User: The target is bacterial small ribosomal subunit protein bS16. Where does this 90-residue minibinder sit on it?

Target sequence: MLRIRLRRVGLKKQPQYRLVIAENEWPRDGRFLEIVGRYNPRTQPETVEVNEERLYHWLKNGARPTDSVAQLLTKQGTMGRFERVQKGEDLQAVLAEAQTSAETARANTPRRTNPEATALKSKKNLKTGQKKK

Starting binder: QSPENFSDKEWRREIRKIIIKYLDKARANRKDKKKIKEILKRLKEIMKKYKGLMSESNFKLFKRYYKYLLLVFLSPYYGKWYYDDEYYYQ

The predicted pose of the binder on its target:
Amino acid sequence: MLRIRLRRVGLKKQPQYRLVIAENEWPRDGRFLEIVGRYNPRTQPETVEVNEERLYHWLKNGARPTDSVAQLLTKQGTMGRFERVQKGEDLQAVLAEAQTSAETARANTPRRTNPEATALKSKKNLKTGQKKK
Amino acid sequence: QSPENFSDKEWRREIRKIIIKYLDKARANRKDKKKIKEILKRLKEIMKKYKGLMSESNFKLFKRYYKYLLLVFLSPYYGKWYYDDEYYYQ
Repeated sequence: MLRIRLRRVGLKKQPQYRLVIAENEWPRDGRFLEIVGRYNPRTQPETVEVNEERLYHWLKNGARPTDSVAQLLTKQGTMGRFERVQKGEDLQAVLAEAQTSAETARANTPRRTNPEATALKSKKNLKTGQKKK
Repeated sequence: QSPENFSDKEWRREIRKIIIKYLDKARANRKDKKKIKEILKRLKEIMKKYKGLMSESNFKLFKRYYKYLLLVFLSPYYGKWYYDDEYYYQ
């Protein structure tokens, strides 16, 4: 069974999470098929970022969120938007709404910045992109 | 150990090992779509080669995991989130 679950990353005592697609029998902190989002509970408010197009793809293909992921996705509005797409709303219009919502949330919440800024402030818990991400 | 003599449990372990190996190979070549397609074609050949040596249920599992790799790597957004993963493992 495919799961959408939290995978812990980051330094000791500074956990951050990725939302990942993985087989249920695979170790929770081990291998995964794809990353579809990120969750940082340490920011105020919490940082939740979701690649909704990829998430819808996996939901359509039988991936089931864990209870904790389901709560995050419901709070984010992601599950409601997926249901609208399944009922026939235009995918690109729904994704545009999701992008606008995410941009508004980022204006009020710290997020991962460009790789150069990240490299200057980088500890593994703040992370880096490309070779540094 | 000869795969002809694998139990169902040993085959499930071997299938996971093979799938993870090819997942890692494809990720290592994430910017080269031609290479990714070659890697997935090789995996398909291995799957077909072993078809008669495992139970039908294990072959269905192997096919399902192979399909999952197709779903991962046949996307225009495939490479973006792997950069995030490398960020935390540098």

Expert: It covers a patch of strands around target Leu33 and Ile35, flanked by a loop carrying Trp26 and Arg31 and a helix carrying Arg54, His57 and Trp58. All structures and outcomes here are computed predictions, with no laboratory measurement behind them. Each round is compared with the template, the best design so far.

User: Binder Leu69, in helix 3, grazes target Leu33. What does Leu69 to Phe do?

Expert: It ranks worse. The pose shifts, and Phe69 finds no lasting target contact. The larger, rigid ring may fit poorly in leucine's space.

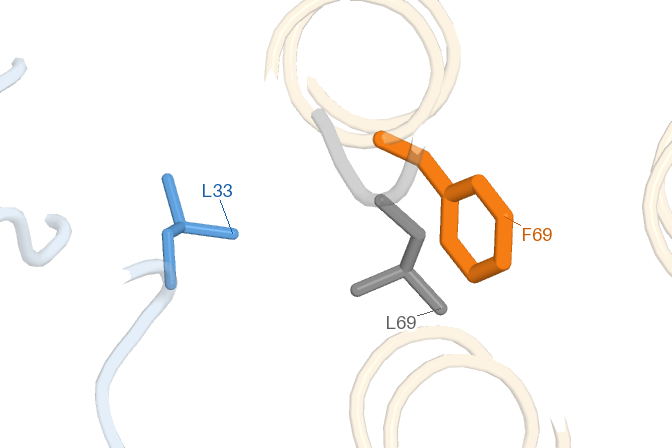
Leu69 to Phe beside target Leu33, with the old side chain gray, the new one orange and target residues blue. These views use one predicted model apiece and draw its polar contacts as dashes; the text goes by what most predictions agree on, which may be fewer bonds.

User: And Leu69 to Lys, at that same spot by target Leu33?

Expert: That ranks far worse, and the binder cannot be placed reliably. Both results suggest a position suited to a nonpolar side chain of moderate size, so Leu69 stays.

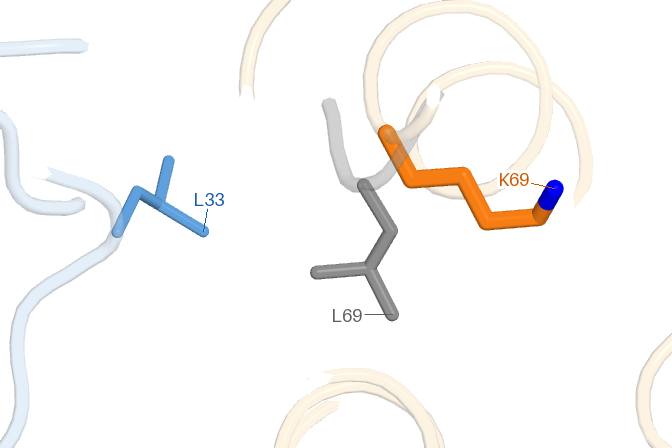
Leu69 to Lys, laid onto the earlier pose, with target Leu33.

User: Binder Tyr82 lies in a loop, without a consistent target contact. What about Tyr82 to Lys?

Expert: The variant comes out ahead in the prediction and becomes the template. Lys82 has no steady partner either, but the pose shifts: binder Tyr83 now rests against target Glu49 and hydrogen-bonds to it, while binder Tyr87 meets target Arg18. Removing the tyrosine may let the loop settle differently.

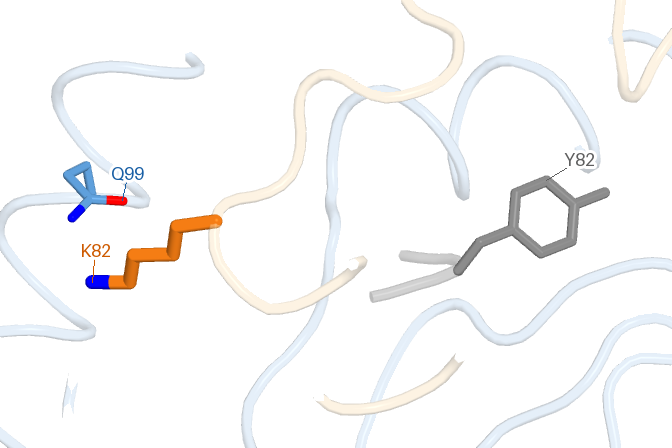
Tyr82 to Lys near target Gln99, with the old binder laid onto the new pose.

User: Binder Tyr65, in helix 3, lies against target Glu23 and Trp26. How does Tyr65 to Trp fare?

Expert: It ranks about the same, so Tyr65 stays. Trp65 keeps both neighbors, reaches target Glu25 and hydrogen-bonds to target Glu23. Binder Arg12 gains a salt bridge to Glu25, but binder Tyr68 loses its bond to Glu23 and binder Leu23 leaves target Leu33. The gains and losses plausibly cancel.

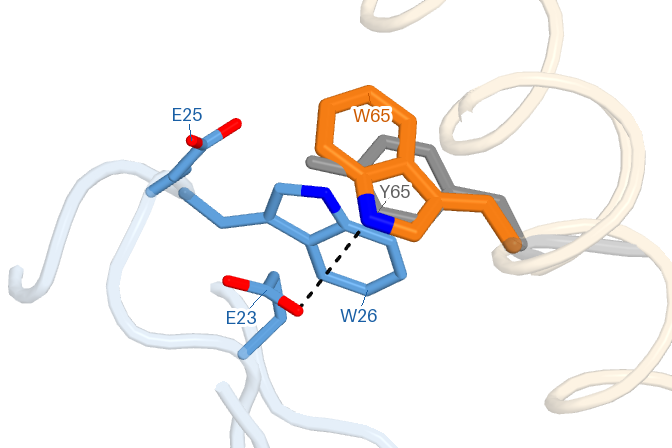
Tyr65 to Trp with target Glu23, Glu25 and Trp26.

User: In helix 1, binder Ile20 touches target Arg31. What happens with Ile20 to Tyr?

Expert: Computed binding goes up, and this becomes the template. Tyr20 contacts both Trp26 and Arg31 of the target, although binder Leu23 loses contact with target Leu33. The longer aromatic side chain probably helps by spanning the indole and the arginine, both good partners for a ring.

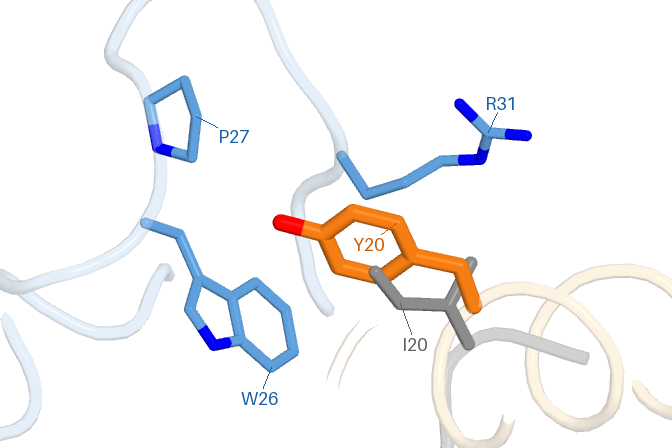
Ile20 to Tyr with target Trp26, Pro27 and Arg31.

User: Binder Tyr65 now hydrogen-bonds to target Trp26, while still touching it and Glu23. What about Tyr65 to Phe?

Expert: It ranks far lower and is dropped. No dependable pose emerges, so there are no new contacts to read. Phenylalanine lacks only the hydroxyl, and the tolerated tryptophan can also donate a hydrogen bond, which suggests that this position needs a ring with a donor.

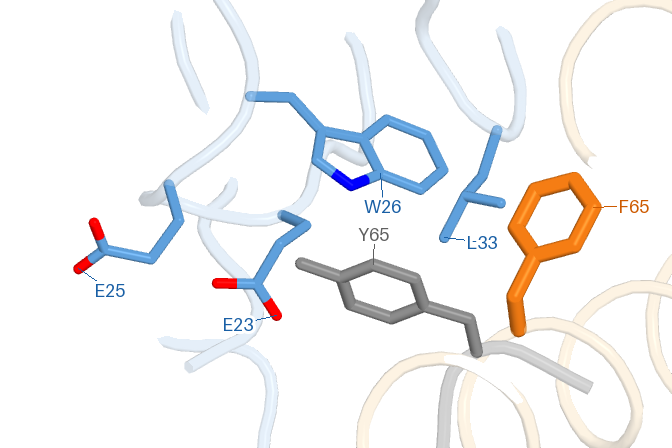
Tyr65 to Phe, laid onto the earlier pose, with target Glu23, Glu25, Trp26 and Leu33.

User: Binder Arg64, in helix 3, makes marginal contact with target Glu23. What does Arg64 to His do?

Expert: The variant is expected to be a weaker binder, so Arg64 stays. His64 has no stable target contact. Being shorter and mostly uncharged, it probably gives up an attraction to the glutamate.

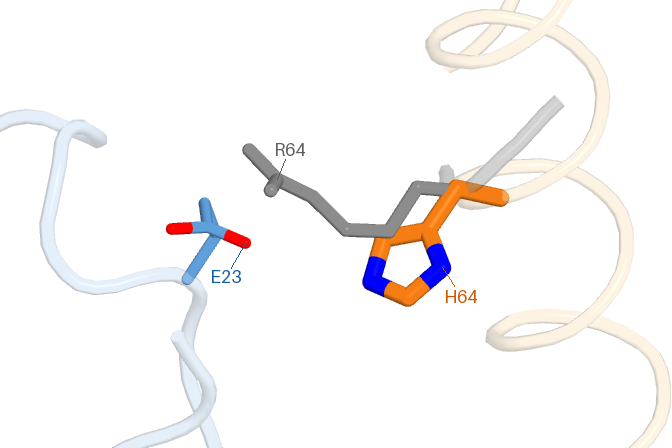
Arg64 to His with target Glu23.

User: Binder loop residue Glu86 forms a salt bridge with target Arg38. And Glu86 to Asp?

Expert: Computed binding holds about level, and the template is unchanged. Asp86 loses the bridge and only brushes target Arg18, while binder Pro76 gains a backbone hydrogen bond to target Arg54. Either that compensates or the bridge contributes little.

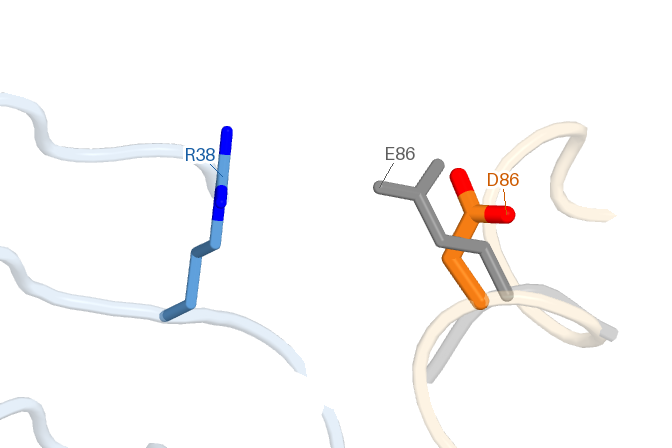
Glu86 to Asp with target Arg38.

User: Binder Arg16, in helix 1, leans on target Trp26. How about Arg16 to Trp?

Expert: It ranks about the same and is not kept. Trp16 touches target Glu25 and Trp26. Binder Arg27 gains contact with target Phe32, and binder Ser75 and Pro76 gain hydrogen bonds to target His57 and Arg54, respectively. The contacts do not explain why these additions bring no benefit.

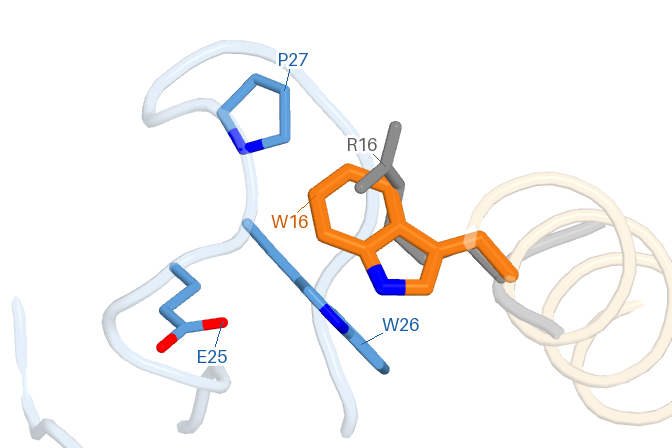
Arg16 to Trp with target Glu25, Trp26 and Pro27.

User: Binder loop residue Trp81 covers target Val36, Gly37, Val50 and Asn51. What follows from Trp81 to Phe?

Expert: The prediction is roughly a tie, so Trp81 stays. Phe81 retains only target Val50 and Asn51, but binder Tyr87 picks up target Gly37 and binder Tyr83 meets target Arg106. These neighbors may make up for the smaller ring.

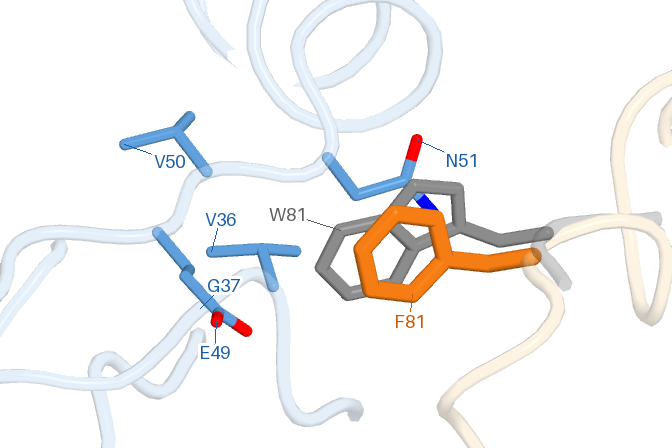
Trp81 to Phe with target Val36, Gly37, Glu49, Val50 and Asn51.

User: What about Trp81 to His over that same patch, together with Tyr83 to Asn, where the binder's loop tyrosine now just skims target Glu49?

Expert: The pair ranks about level with the template and is not adopted. His81 only grazes target Asn51, and Asn83 has no steady partner. Binder Glu86 loses its salt bridge, and binder Tyr87 and Tyr88 lose packing and a hydrogen bond, respectively, at target Ile35. Binder Pro76 gains its backbone bond to target Arg54. Tolerance of such losses suggests that this stretch carries little of the interface.

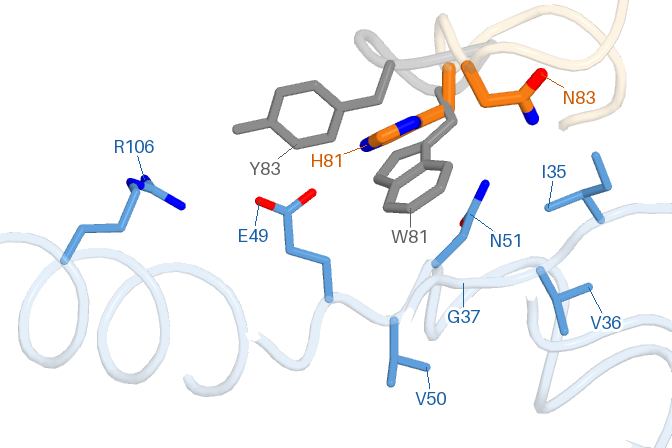
Trp81 to His and Tyr83 to Asn with target Ile35, Val36, Gly37, Glu49, Val50, Asn51 and Arg106.

User: Gln90, at the binder's C-terminus, lightly touches target Arg18. What does Gln90 to Tyr do?

Expert: Computed binding is essentially unchanged, and the template stands. Tyr90 makes no lasting target contact, so its ring likely has little to contribute. The bond between binder Pro76 and target Arg54 appears again.

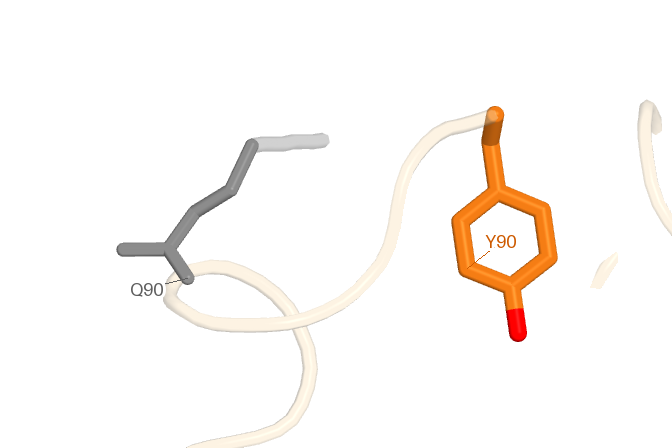
Gln90 to Tyr, with the old binder laid onto the new pose and no target residue close enough to draw.

User: And Gln90 to Val, replacing the same light contact with target Arg18?

Expert: It also ranks about the same, leaving Gln90 in place. Val90 has no steady partner, and binder Pro76 gains the same bond. The chain end seems indifferent to these substitutions.

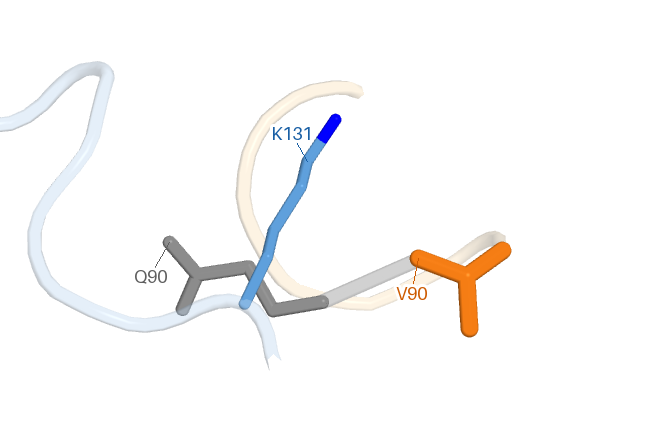
Gln90 to Val with target Lys131, the old binder laid onto the new pose.

User: In the template, binder loop residue Lys82 brushes target Gln99. How does Lys82 to Ser fare?

Expert: It comes out neither ahead nor behind in the prediction, so Lys82 stays. Ser82 has no consistent target contact. Since serine serves about as well, the earlier gain probably came from removing tyrosine rather than adding charge.

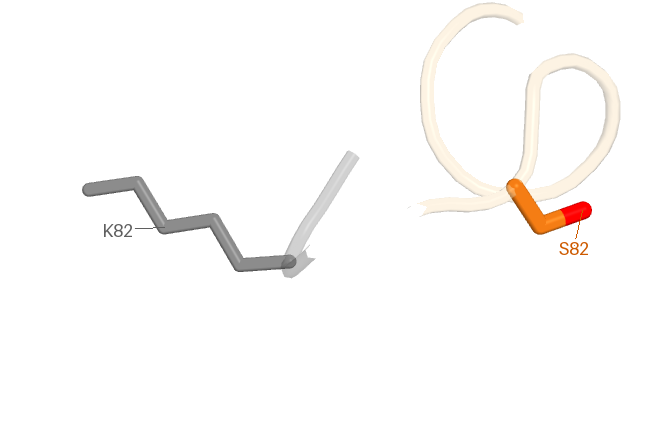
Lys82 to Ser, with the old binder laid onto the new pose and no target residue close enough to draw.

User: Binder Leu71, in helix 3, nestles against target His57, Trp58 and Asn61, with backbone hydrogen bonds to Arg54 and His57. What about Leu71 to Asn?

Expert: Computed binding goes down, and Leu71 is retained. Asn71 keeps only the contact with target Trp58 and the bond to Arg54, while binder Val72 loses its own backbone bond to that arginine. A polar amide probably covers this aromatic surface less well than leucine.

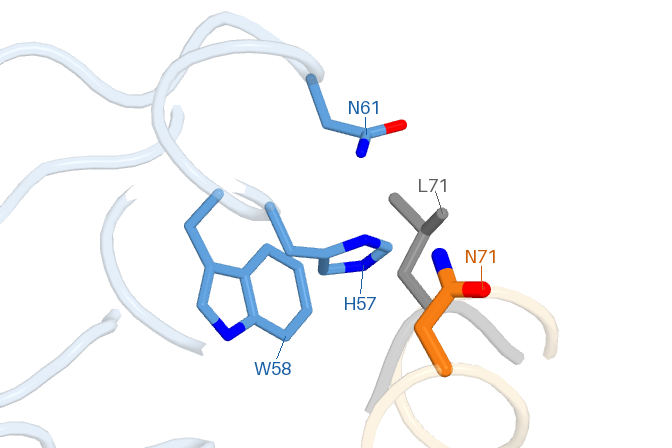
Leu71 to Asn with target His57, Trp58 and Asn61.

User: Its helix neighbor, binder Val72, touches target Leu33 and Trp58 and makes that backbone bond to Arg54. What does Val72 to Ile do?

Expert: It ranks lower and is set aside. Ile72 keeps both nonpolar contacts but loses the bond. Binder Tyr68 gains contact with target Trp58, binder Glu86 loses its salt bridge, and binder Arg27 approaches the like-charged target Arg31. The extra carbon may crowd a snug spot and nudge the rest of the interface.

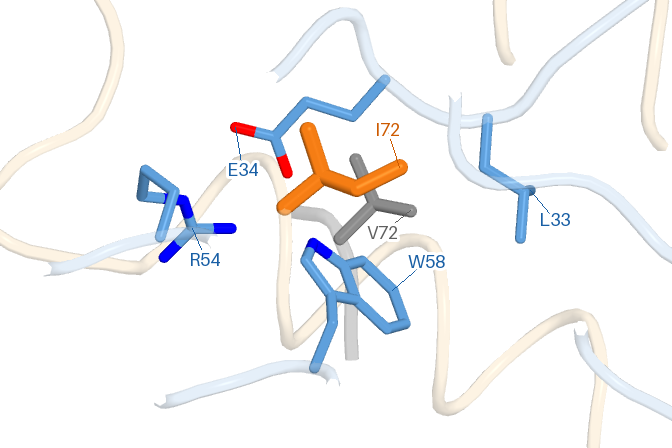
Val72 to Ile with target Leu33, Glu34, Arg54 and Trp58.

User: Binder Tyr68, in helix 3, contacts target Leu2, Glu23 and Leu33 and hydrogen-bonds to Glu23. Binder loop residue Tyr77 rests on target Glu53. What happens with Tyr68 to Ile plus Tyr77 to Gly?

Expert: Together they rank higher and become the template. Ile68 touches just target Leu33, and Gly77 only skims target Glu53 and Arg54. Binder Ser75 gains a hydrogen bond to target His57, while target Arg54 gains a backbone bond from binder Pro76 and packing from binder Tyr78. Less bulk and a more flexible loop may seat the binder better against the target helix, but neither substitution can be credited alone.

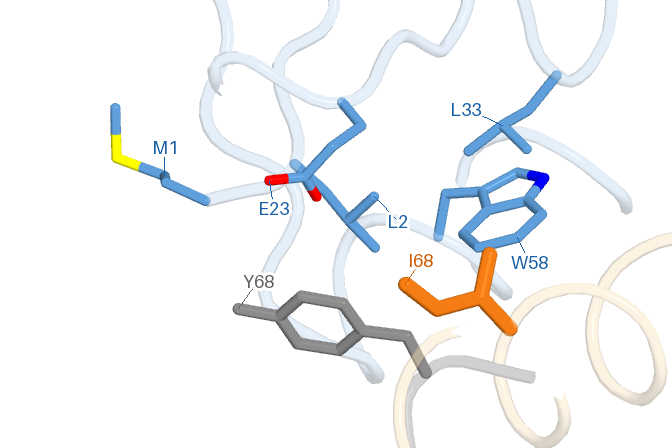
Tyr68 to Ile with target Met1, Leu2, Glu23, Leu33 and Trp58.

User: Which design ranks best overall?

Expert: The one carrying Ile20 to Tyr, Tyr68 to Ile, Tyr77 to Gly and Tyr82 to Lys. It ranks far better than the start, and its interface is predicted with confidence.

Final binder: QSPENFSDKEWRREIRKIIYKYLDKARANRKDKKKIKEILKRLKEIMKKYKGLMSESNFKLFKRYYKILLLVFLSPGYGKWKYDDEYYYQ

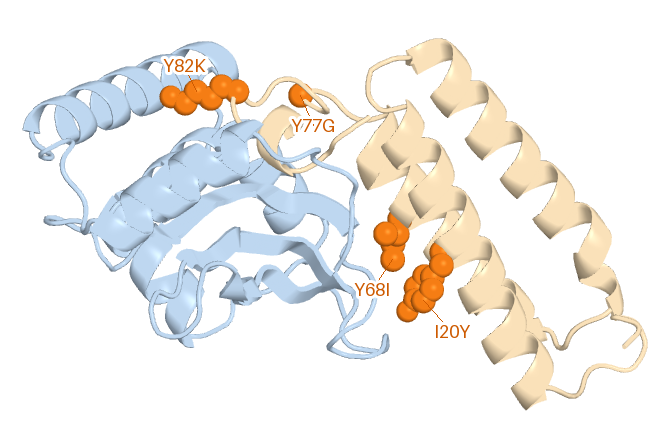
The whole final complex, with the target pale blue, the binder pale orange and side chains that differ from the start as orange spheres.

User: So what does this target want from a binder?

Expert: The predictions favor closely fitted aliphatic side chains on binder helix 3: leucine at 69 and 71 and valine at 72, around target Leu33 and Trp58. Beside them, they favor a ring with a hydrogen-bond donor at 65 and arginine at 64, facing target Glu23. On helix 1, tyrosine is preferred to isoleucine at 20, where it spans target Trp26 and Arg31. Binder Asp24 and Arg27 add polar contacts nearby, though neither is varied here.

Isoleucine at binder position 68 and glycine at 77 are favored as a pair, and lysine or serine suits 82. Positions 16, 81, 83, 86 and 90 tolerate the substitutions tried. The predictions argue most strongly against lysine at 69 and losing the donor at 65, and also against phenylalanine at 69, histidine at 64, a polar amide at 71 and extra bulk at 72.